# Substitutions in a minibinder for a Rieske protein

The target is the Rieske (2Fe-2S) protein from a Nitrospirota bacterium.

Target sequence: MRRARRAAEVQGVQPAGRDCHRQALGVCRVIFLAKAAEIPDGARKLIQVNGISVALFHHEGRFYALNNACPHRQGPLIRGVLESWGEGPVCAVRCPMHGWKFDLATGDSHGRPENATVYPLIRQNDELYIEL

Starting binder sequence: LRYLFDLLPFDKNGEVTAKDLARALLPIVDEMLKKNPGDKEARDDFEFLKEMSNNPKIKYDKELAQFVFDDMLSQQ

A model of the two together, with the target as the first chain:
């Protein structure tokens, strides 16, 4: 298993929300998550990085990284069913505990009081990284 | 109460369908709603379970089913 700490050494910081400078207050947290080839399209993987459980989904050619803990009562989103919002494309995950649904790209729950946490993904060739 | 969990029809792989899990939980949540009709969370749980009671394809292993069971029993 690849160690997350190795990937976490690629860092930078964006002061004022613009860019990452090595000199400003330390580093950007860009953490290695997985090799893309390890998660074929339609697959998913639960990955532990930096004390966080990340639910990684490969869905219709795109990767999505969410905090695995459902914001409602911490149900495991990695165990959820991928669903649509009605008749549209499949783009959400339904938590198995109480059926809250969350958009894979945004975490939006469409009317529930809380949203899922989505981590931005950066892909460099076959390697996937998240920003914390 | 917990004896109802032991009566769930787990298959050889230790899994139960969402349908059967929901059918076991529905009467419990229904009673909670009768005691507190304004409980929005119990109402949402009831509607979710009704939807699940028609879904024989989704499976829950014993650990996840236990977690759901315990969580819903603790809501009062």
């Amino acid at each position: 298993m690849r160690r997350a700490r190795r990937a976490a050494e690629v860092q930078g910081v964006q002061p004022a929300g613009r860019d990452c400078h090595r000199q400003a207050l330390g580093v950007c947290r860009v953490i290695f998550l997985a090799k893309a080839a390890e998660i074929p399209d339609g697959a998913r993987k639960l990955i532990q990085v930096n004390g966080i459980s990340v639910a990684l989904f490969h869905h219709e050619g795109r990767f999505y990284a969410l905090n695995n803990a459902c914001p409602h009562r911490q149900g495991p989103l990695i165990r959820g069913v991928l669903e649509s919002w009605g008749e549209g494309p499949v783009c959400a995950v339904r938590c198995p505990m109480h059926g809250w649904k969350f958009d894979l790209a945004t975490g939006d729950s469409h009317g529930r009081p809380e949203n899922a946490t989505v981590y931005p993904l950066i892909r460099q060739n076959d390697e996937l990284y998240i920003e914390l | 109460l917990r004896y109802l969990f032991d009566l769930l029809p787990f298959d050889k792989n230790g899994e139960v369908t969402a349908k059967d899990l929901a059918r076991a939980l529905l009467p419990i949540v229904d009673e909670m709603l009768k005691k507190n009709p304004g409980d929005k969370e119990a109402r949402d749980d009831f509607e979710f379970l009704k939807e699940m009671s028609n879904n024989p394809k989704i499976k829950y292993d014993k650990e996840l089913a236990q977690f759901v069971f315990d969580d819903m029993l603790s809501q009062q």

All structures here are computer models, and the effects on binding are predicted from them rather than measured.

## 1. F48R/L64R

In the starting binder, F48 on helix 3 rests against target H98 and G99, while L64 on helix 4 lies against target P76, R79 and P96. In the presence of F48R/L64R, predicted binding appears greatly diminished. The mutant cannot be placed reliably on the target. Both sites probably need nonpolar packing, which charged arginine supplies poorly, though either substitution could be responsible.

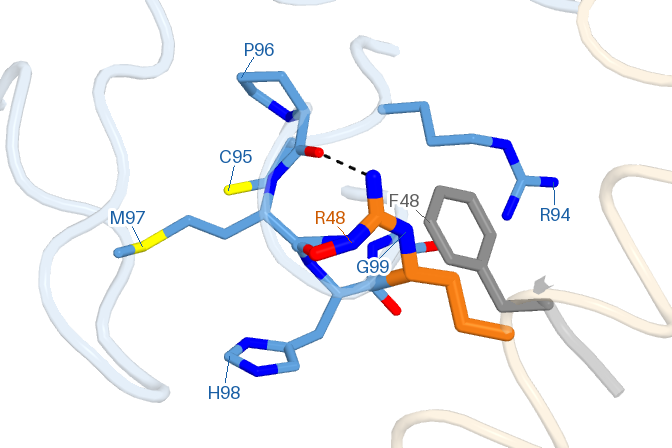
F48R near target R94 through G99, with the old side chain gray, the new one orange and target residues blue. Each close-up shows one of several predicted models, with close polar atoms joined by dashes; the text counts only contacts that most of the models share.

## 2. Y60L/D71Y

Binder Y60, on strand 2, touches target P96 and hydrogen-bonds to its backbone. D71, on helix 4, contacts target R73 and M97, forming a salt bridge with R73 and a hydrogen bond with H98. Under Y60L/D71Y, predicted affinity moves sharply downward. No dependable binding geometry emerges. Leucine lacks the hydroxyl and tyrosine lacks the charge, so lost polar interactions are a plausible cause.

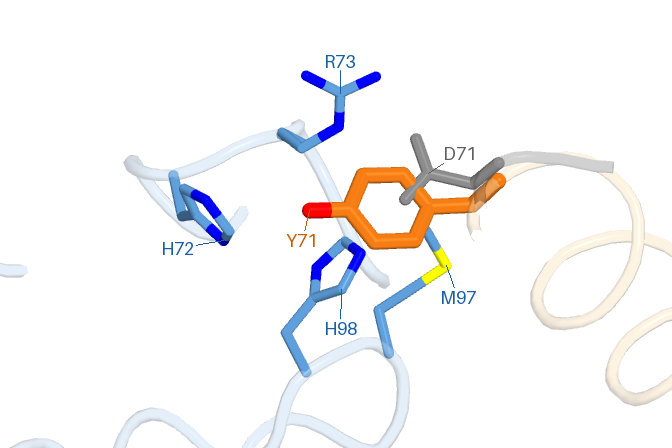
D71Y near target H72, R73, M97 and H98, with the mutant laid onto the parent's pose.

## 3. I58F/M72T

Binder loop residue I58 contacts target V81, and M72 on helix 4 grazes target M97 and H98. The I58F/M72T variant is predicted to bind far less strongly. Its placement is uncertain, so contacts offer no explanation. The rigid ring may fit poorly, or β-branched threonine may weaken the helix.

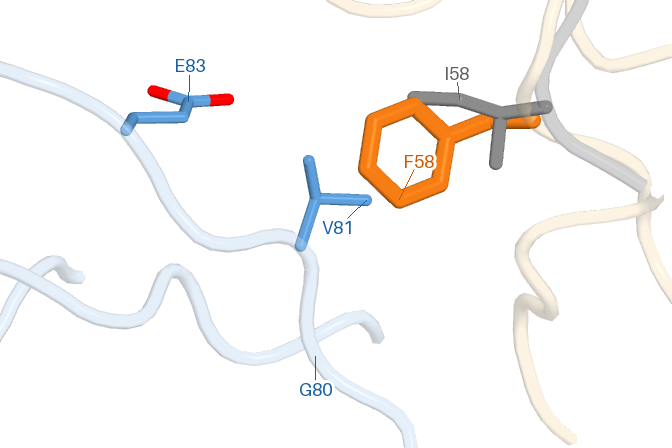
I58F near target G80, V81 and E83, with the mutant laid onto the parent's pose.

## 4. F67M

Binder F67, on helix 4, leans on target M97. In the presence of F67M, predicted binding appears greatly enhanced, and this mutant becomes the parent sequence. M67 reaches both P76 and M97 on the target, although binder D44 loses its salt bridge to target R112. Flexible methionine probably follows this nonpolar surface better than a rigid ring does.

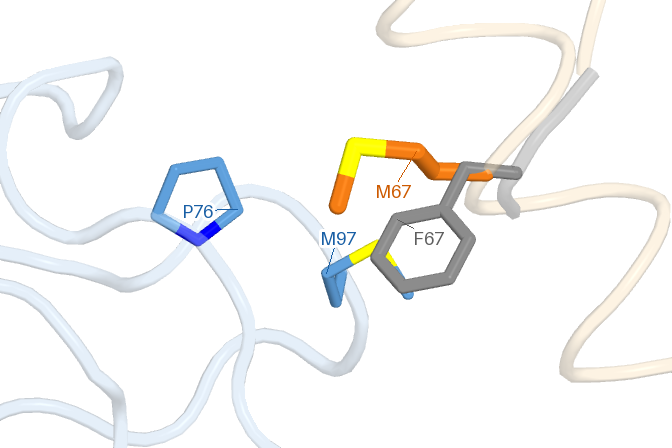
F67M with target P76 and M97.

## 5. V68W

Binder V68, on helix 4, also touches target M97. Under V68W, computed affinity moves downward. Tryptophan contacts target M97 and H98 and hydrogen-bonds to the P96 backbone, but binder E51 loses its salt bridge to target R94. Accommodating the large ring may cost more than its added contacts return.

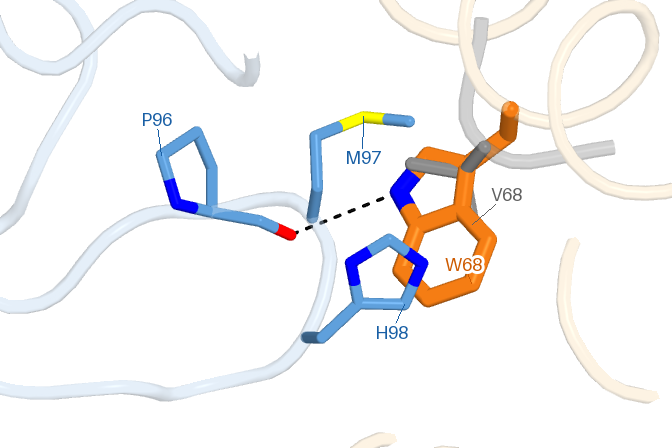
V68W with target P96, M97 and H98.

## 6. E51A/D61L

Binder E51 on helix 3 and D61 on strand 2 form salt bridges with target R94 and R79, respectively. The E51A/D61L variant is expected to bind much less strongly. A51 makes no lasting contact, L61 merely rests against R79, and binder M67 parts from target M97. Binder D44 regains target R112 and binder F48 reaches target P96, but these gains apparently cannot offset removing the acids that paired with the arginines.

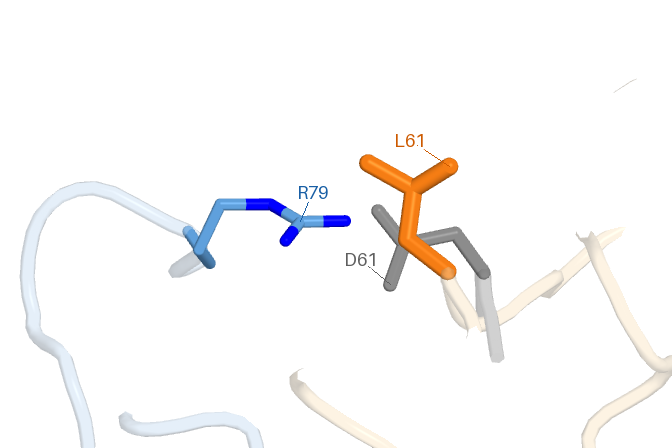
D61L with target R79.

## 7. V68N

The parent's V68 presents a small nonpolar side chain to target M97. In the presence of V68N, modelled binding appears diminished. Asparagine keeps that contact, and the bridge from binder D44 to target R112 returns, so the contacts do not explain the decline. A polar amide is probably a poorer partner for methionine.

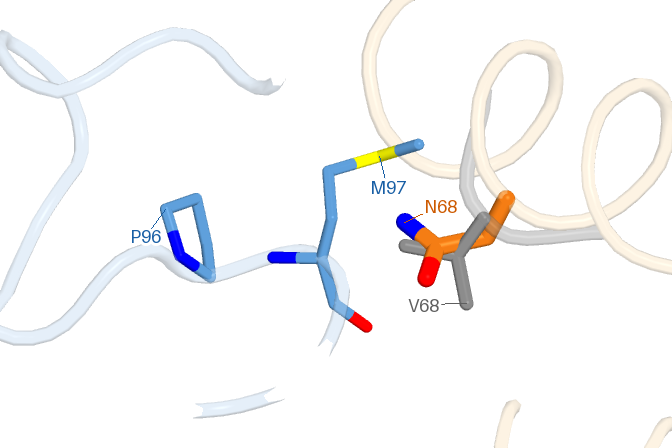
V68N with target P96 and M97.

## 8. M67F/S74K

On binder helix 4, M67 touches target P76 and M97, while S74 has no persistent partner. Under M67F/S74K, predicted affinity falls steeply. F67 touches the same residues, K74 finds no stable contact, and the bridge from binder E51 to target R94 disappears. Mutant 4 points to the restored phenylalanine as the likely cause, although lysine may contribute. Simply reaching P76 does not seem to explain methionine's advantage.

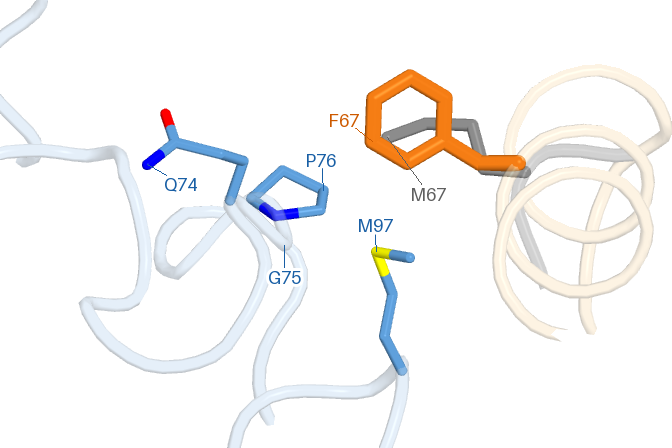
M67F with target Q74, G75, P76 and M97.

## 9. F48Y/L64Q

In the parent sequence, F48 lies against target M97, H98 and G99, and L64 against target P76, R79 and P96. The F48Y/L64Q variant is predicted to bind far less strongly. As with mutant 1, no reliable complex emerges. Even uncharged polar groups seem unwelcome at one or both positions.

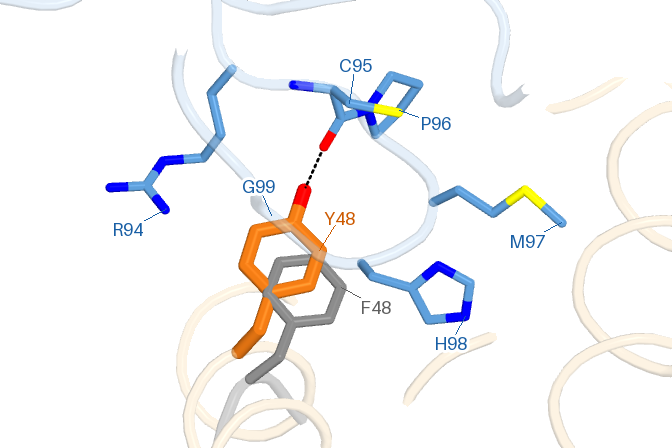
F48Y with target R94 through G99.

## 10. I58R/M72Y

Binder I58 sits against target V81, while M72 only brushes target M97 and H98. In the presence of I58R/M72Y, predicted binding appears enhanced, and both substitutions join F67M in the parent sequence. R58 retains the V81 contact and hydrogen-bonds to the backbone of target R79. Y72 lies against H98 and hydrogen-bonds to the backbone of M97, and binder D44 again pairs with target R112. Each new side chain combines packing with a backbone hydrogen bond, a plausible benefit, but their contributions cannot be separated.

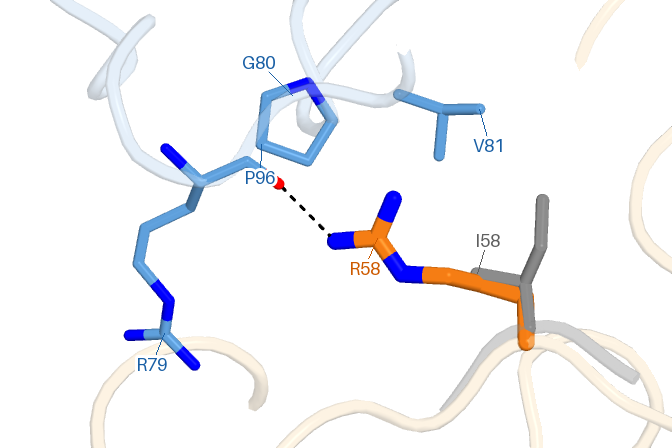
I58R with target R79, G80, V81 and P96.

## 11. L64M/Q75Y

On binder helix 4, L64 contacts target P76, R79 and P96, and Q75 contacts target R73. Under L64M/Q75Y, computed affinity moves downward. Those contacts persist, while M64 adds target M97 and Y75 adds a hydrogen bond to R73. The contacts therefore leave the loss unexplained, and show that touching more of the target need not help.

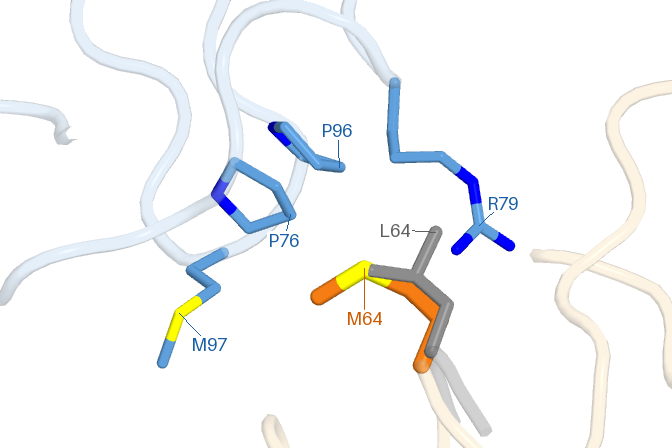
L64M with target P76, R79, P96 and M97.

## 12. D44A/D61E

Binder D44, on helix 3, forms a salt bridge with target R112, as D61 does with target R79. The D44A/D61E variant is expected to bind less strongly. E61 preserves its bridge, whereas A44 scarcely reaches R112. The missing charge at position 44 is the simplest explanation, although the longer glutamate could also carry a cost.

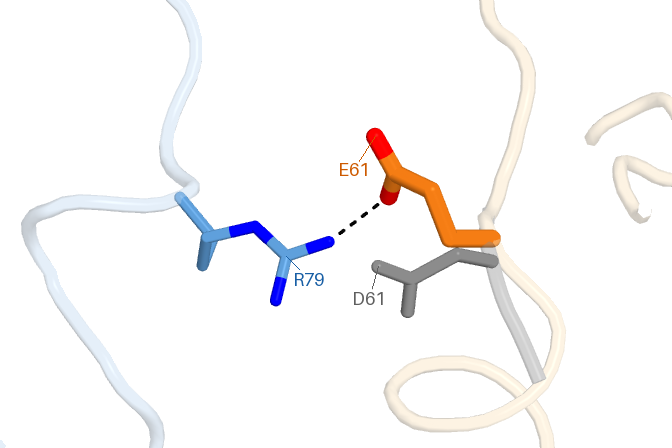
D61E with target R79.

## 13. D71W

Binder D71 pairs with target R73, touches M97 and hydrogen-bonds to H98. In the presence of D71W, predicted binding appears severely diminished. Tryptophan keeps only the packing against R73. Binder Y72 trades its hydrogen bond to the M97 backbone for one to H98, while binder S74 and Q75 lose R73, which now pairs with binder E41 and D45. The small acid probably organizes a polar network that a bulky ring disrupts.

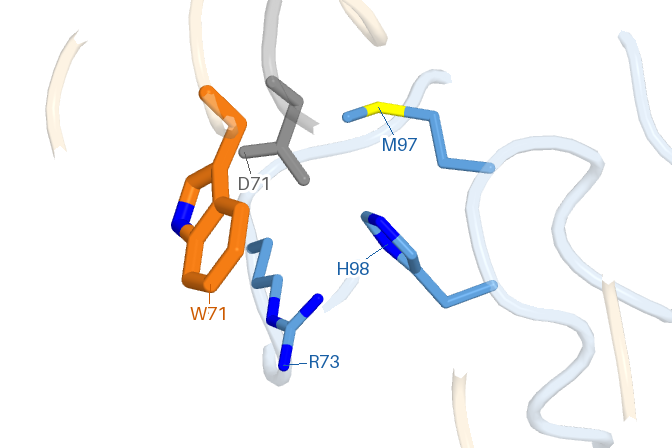
D71W with target R73, M97 and H98.

## 14. F48L/Y72E

Binder F48 covers target H98 and G99, while Y72 touches target H98 and bonds to the M97 backbone. Under F48L/Y72E, modelled affinity moves far downward. The binder shifts, with L48 meeting target H72 and H98 and E72 left without a steady partner. Binder D45 gains target R73 and Y60 gains target M97, but the polar links from binder E41, D44 and R58 to target H72, R112 and R79, respectively, break. The aromatic rings around H98 may help hold the binder in register.

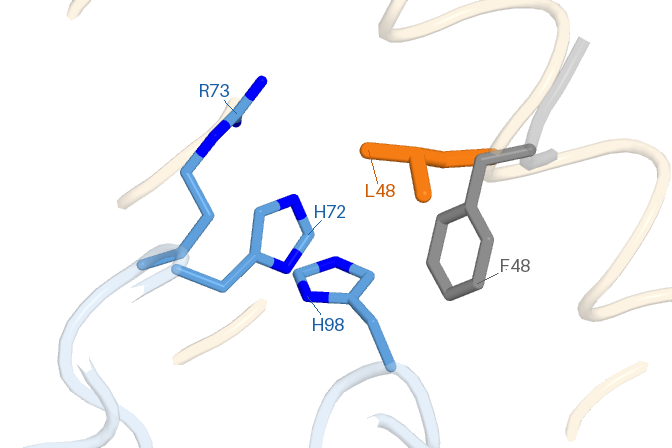
F48L near target H72, R73 and H98, with the parent binder laid onto the new pose.

## 15. P27I

Binder P27, in helix 2, has no sustained contact with the target. The P27I variant is predicted to bind more strongly and becomes the parent sequence. I27 makes no sustained contact either, so the effect appears indirect. Proline lacks the backbone NH needed for helical hydrogen bonding, and replacing it may steady the fold.

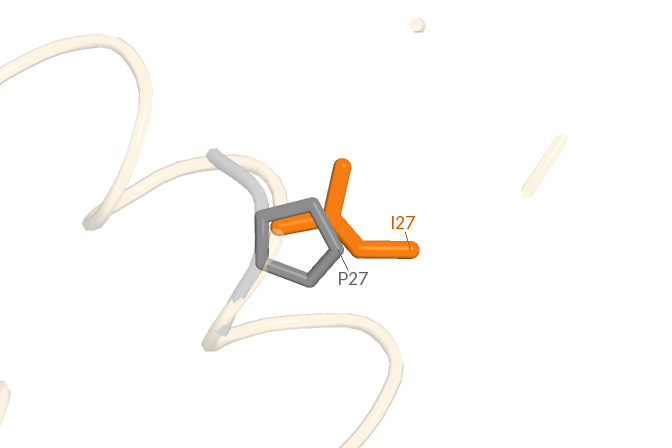
P27I, with no target residue close enough to be drawn.

## 16. V68L

Binder V68 still rests on target M97. In the presence of V68L, predicted binding appears greatly diminished. Leucine keeps that contact, but binder Y60 lets go of target P96 and binder Y72 loses its bond to the M97 backbone. New salt bridges from binder E41 and D45 to target R73 do not compensate. The longer side chain may push its neighbors out of position.

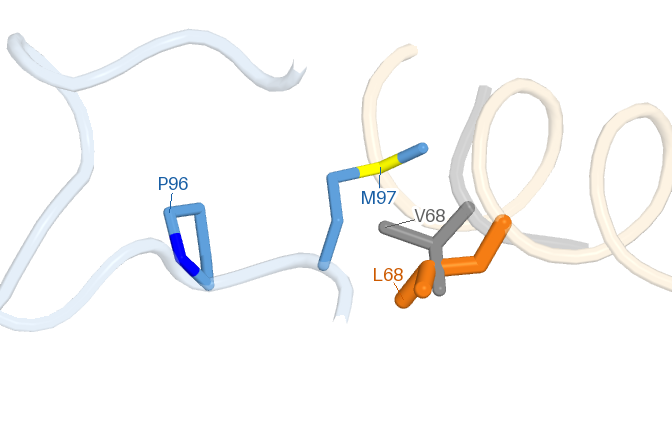
V68L with target P96 and M97.

## 17. F48L

Binder F48, which lies over target H98 and G99, is now replaced alone. Under F48L, computed affinity drops sharply. Leucine only skims target R94, H98, G99 and R112. Nonpolar character is apparently insufficient here: the broad, flat ring probably fits against histidine and glycine in a way that a smaller, branched side chain cannot.

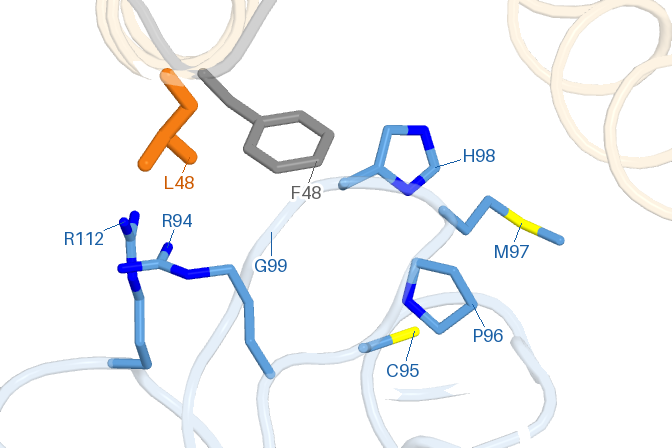
F48L with target R94 through G99 and R112.

## 18. D71Y

Binder D71 engages target R73, M97 and H98. The D71Y variant is expected to bind far less strongly. Tyrosine touches the same residues and hydrogen-bonds to R73, but cannot form the salt bridge. Binder E41 gains a bridge to R73, while binder Y72 loses M97 and H98 and binder Q75 loses its packing against R73. As in mutant 13, a ring seems to displace neighboring interactions as well as removing the charge.

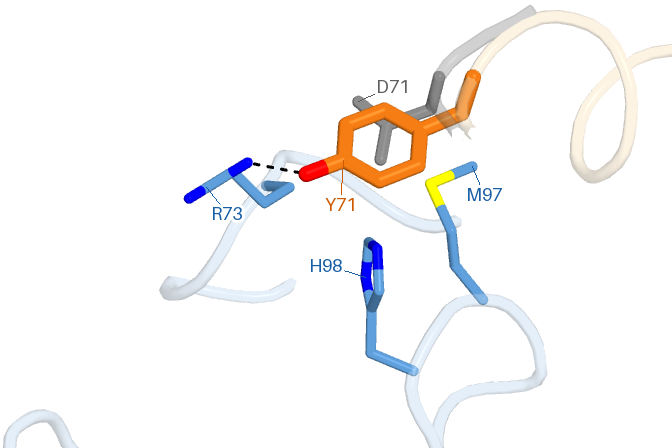
D71Y with target R73, M97 and H98.

## What the predictions favor

The best design is mutant 15, which carries P27I/I58R/F67M/M72Y. Its interface is modelled with confidence, and its predicted binding is far stronger than that of the starting binder.

Final sequence: LRYLFDLLPFDKNGEVTAKDLARALLIIVDEMLKKNPGDKEARDDFEFLKEMSNNPKRKYDKELAQMVFDDYLSQQ

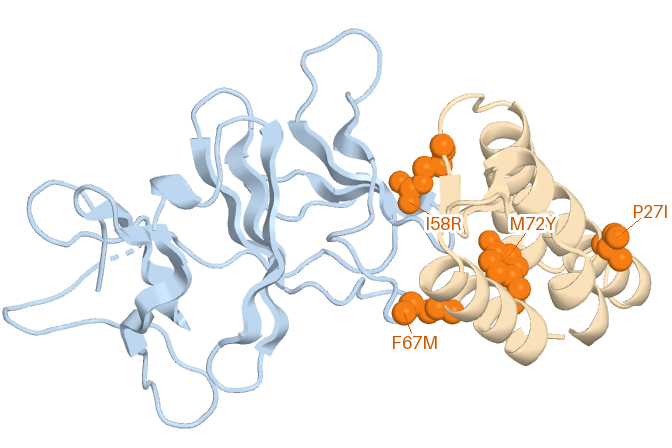
The final complex, with the target pale blue, the binder pale orange and side chains that differ from the start as orange spheres.

The predictions favor a closely fitted nonpolar center over target P76 and P96 through G99. The binder supplies it with a flat phenylalanine at 48, leucine at 64, flexible methionine at 67 and compact valine at 68. Around this center, binder R58, Y60 and Y72 combine packing with hydrogen bonds to the target backbone, although these positions, like 64, are varied only in double mutants.

Acids are favored opposite the target's arginines. The clearest case is binder D71 facing R73, with binder S74 and Q75 also engaging that arginine. Double mutants suggest similar roles for binder D61 facing R79 and D44 facing R112. Away from the interface, isoleucine is preferred to proline at binder position 27.

The predictions disfavor removing those acids, placing an aromatic ring at 71, shrinking F48 to leucine, making 48 and 64 polar together, and making 68 larger or polar. Added contacts are best accepted only when the surrounding interactions survive.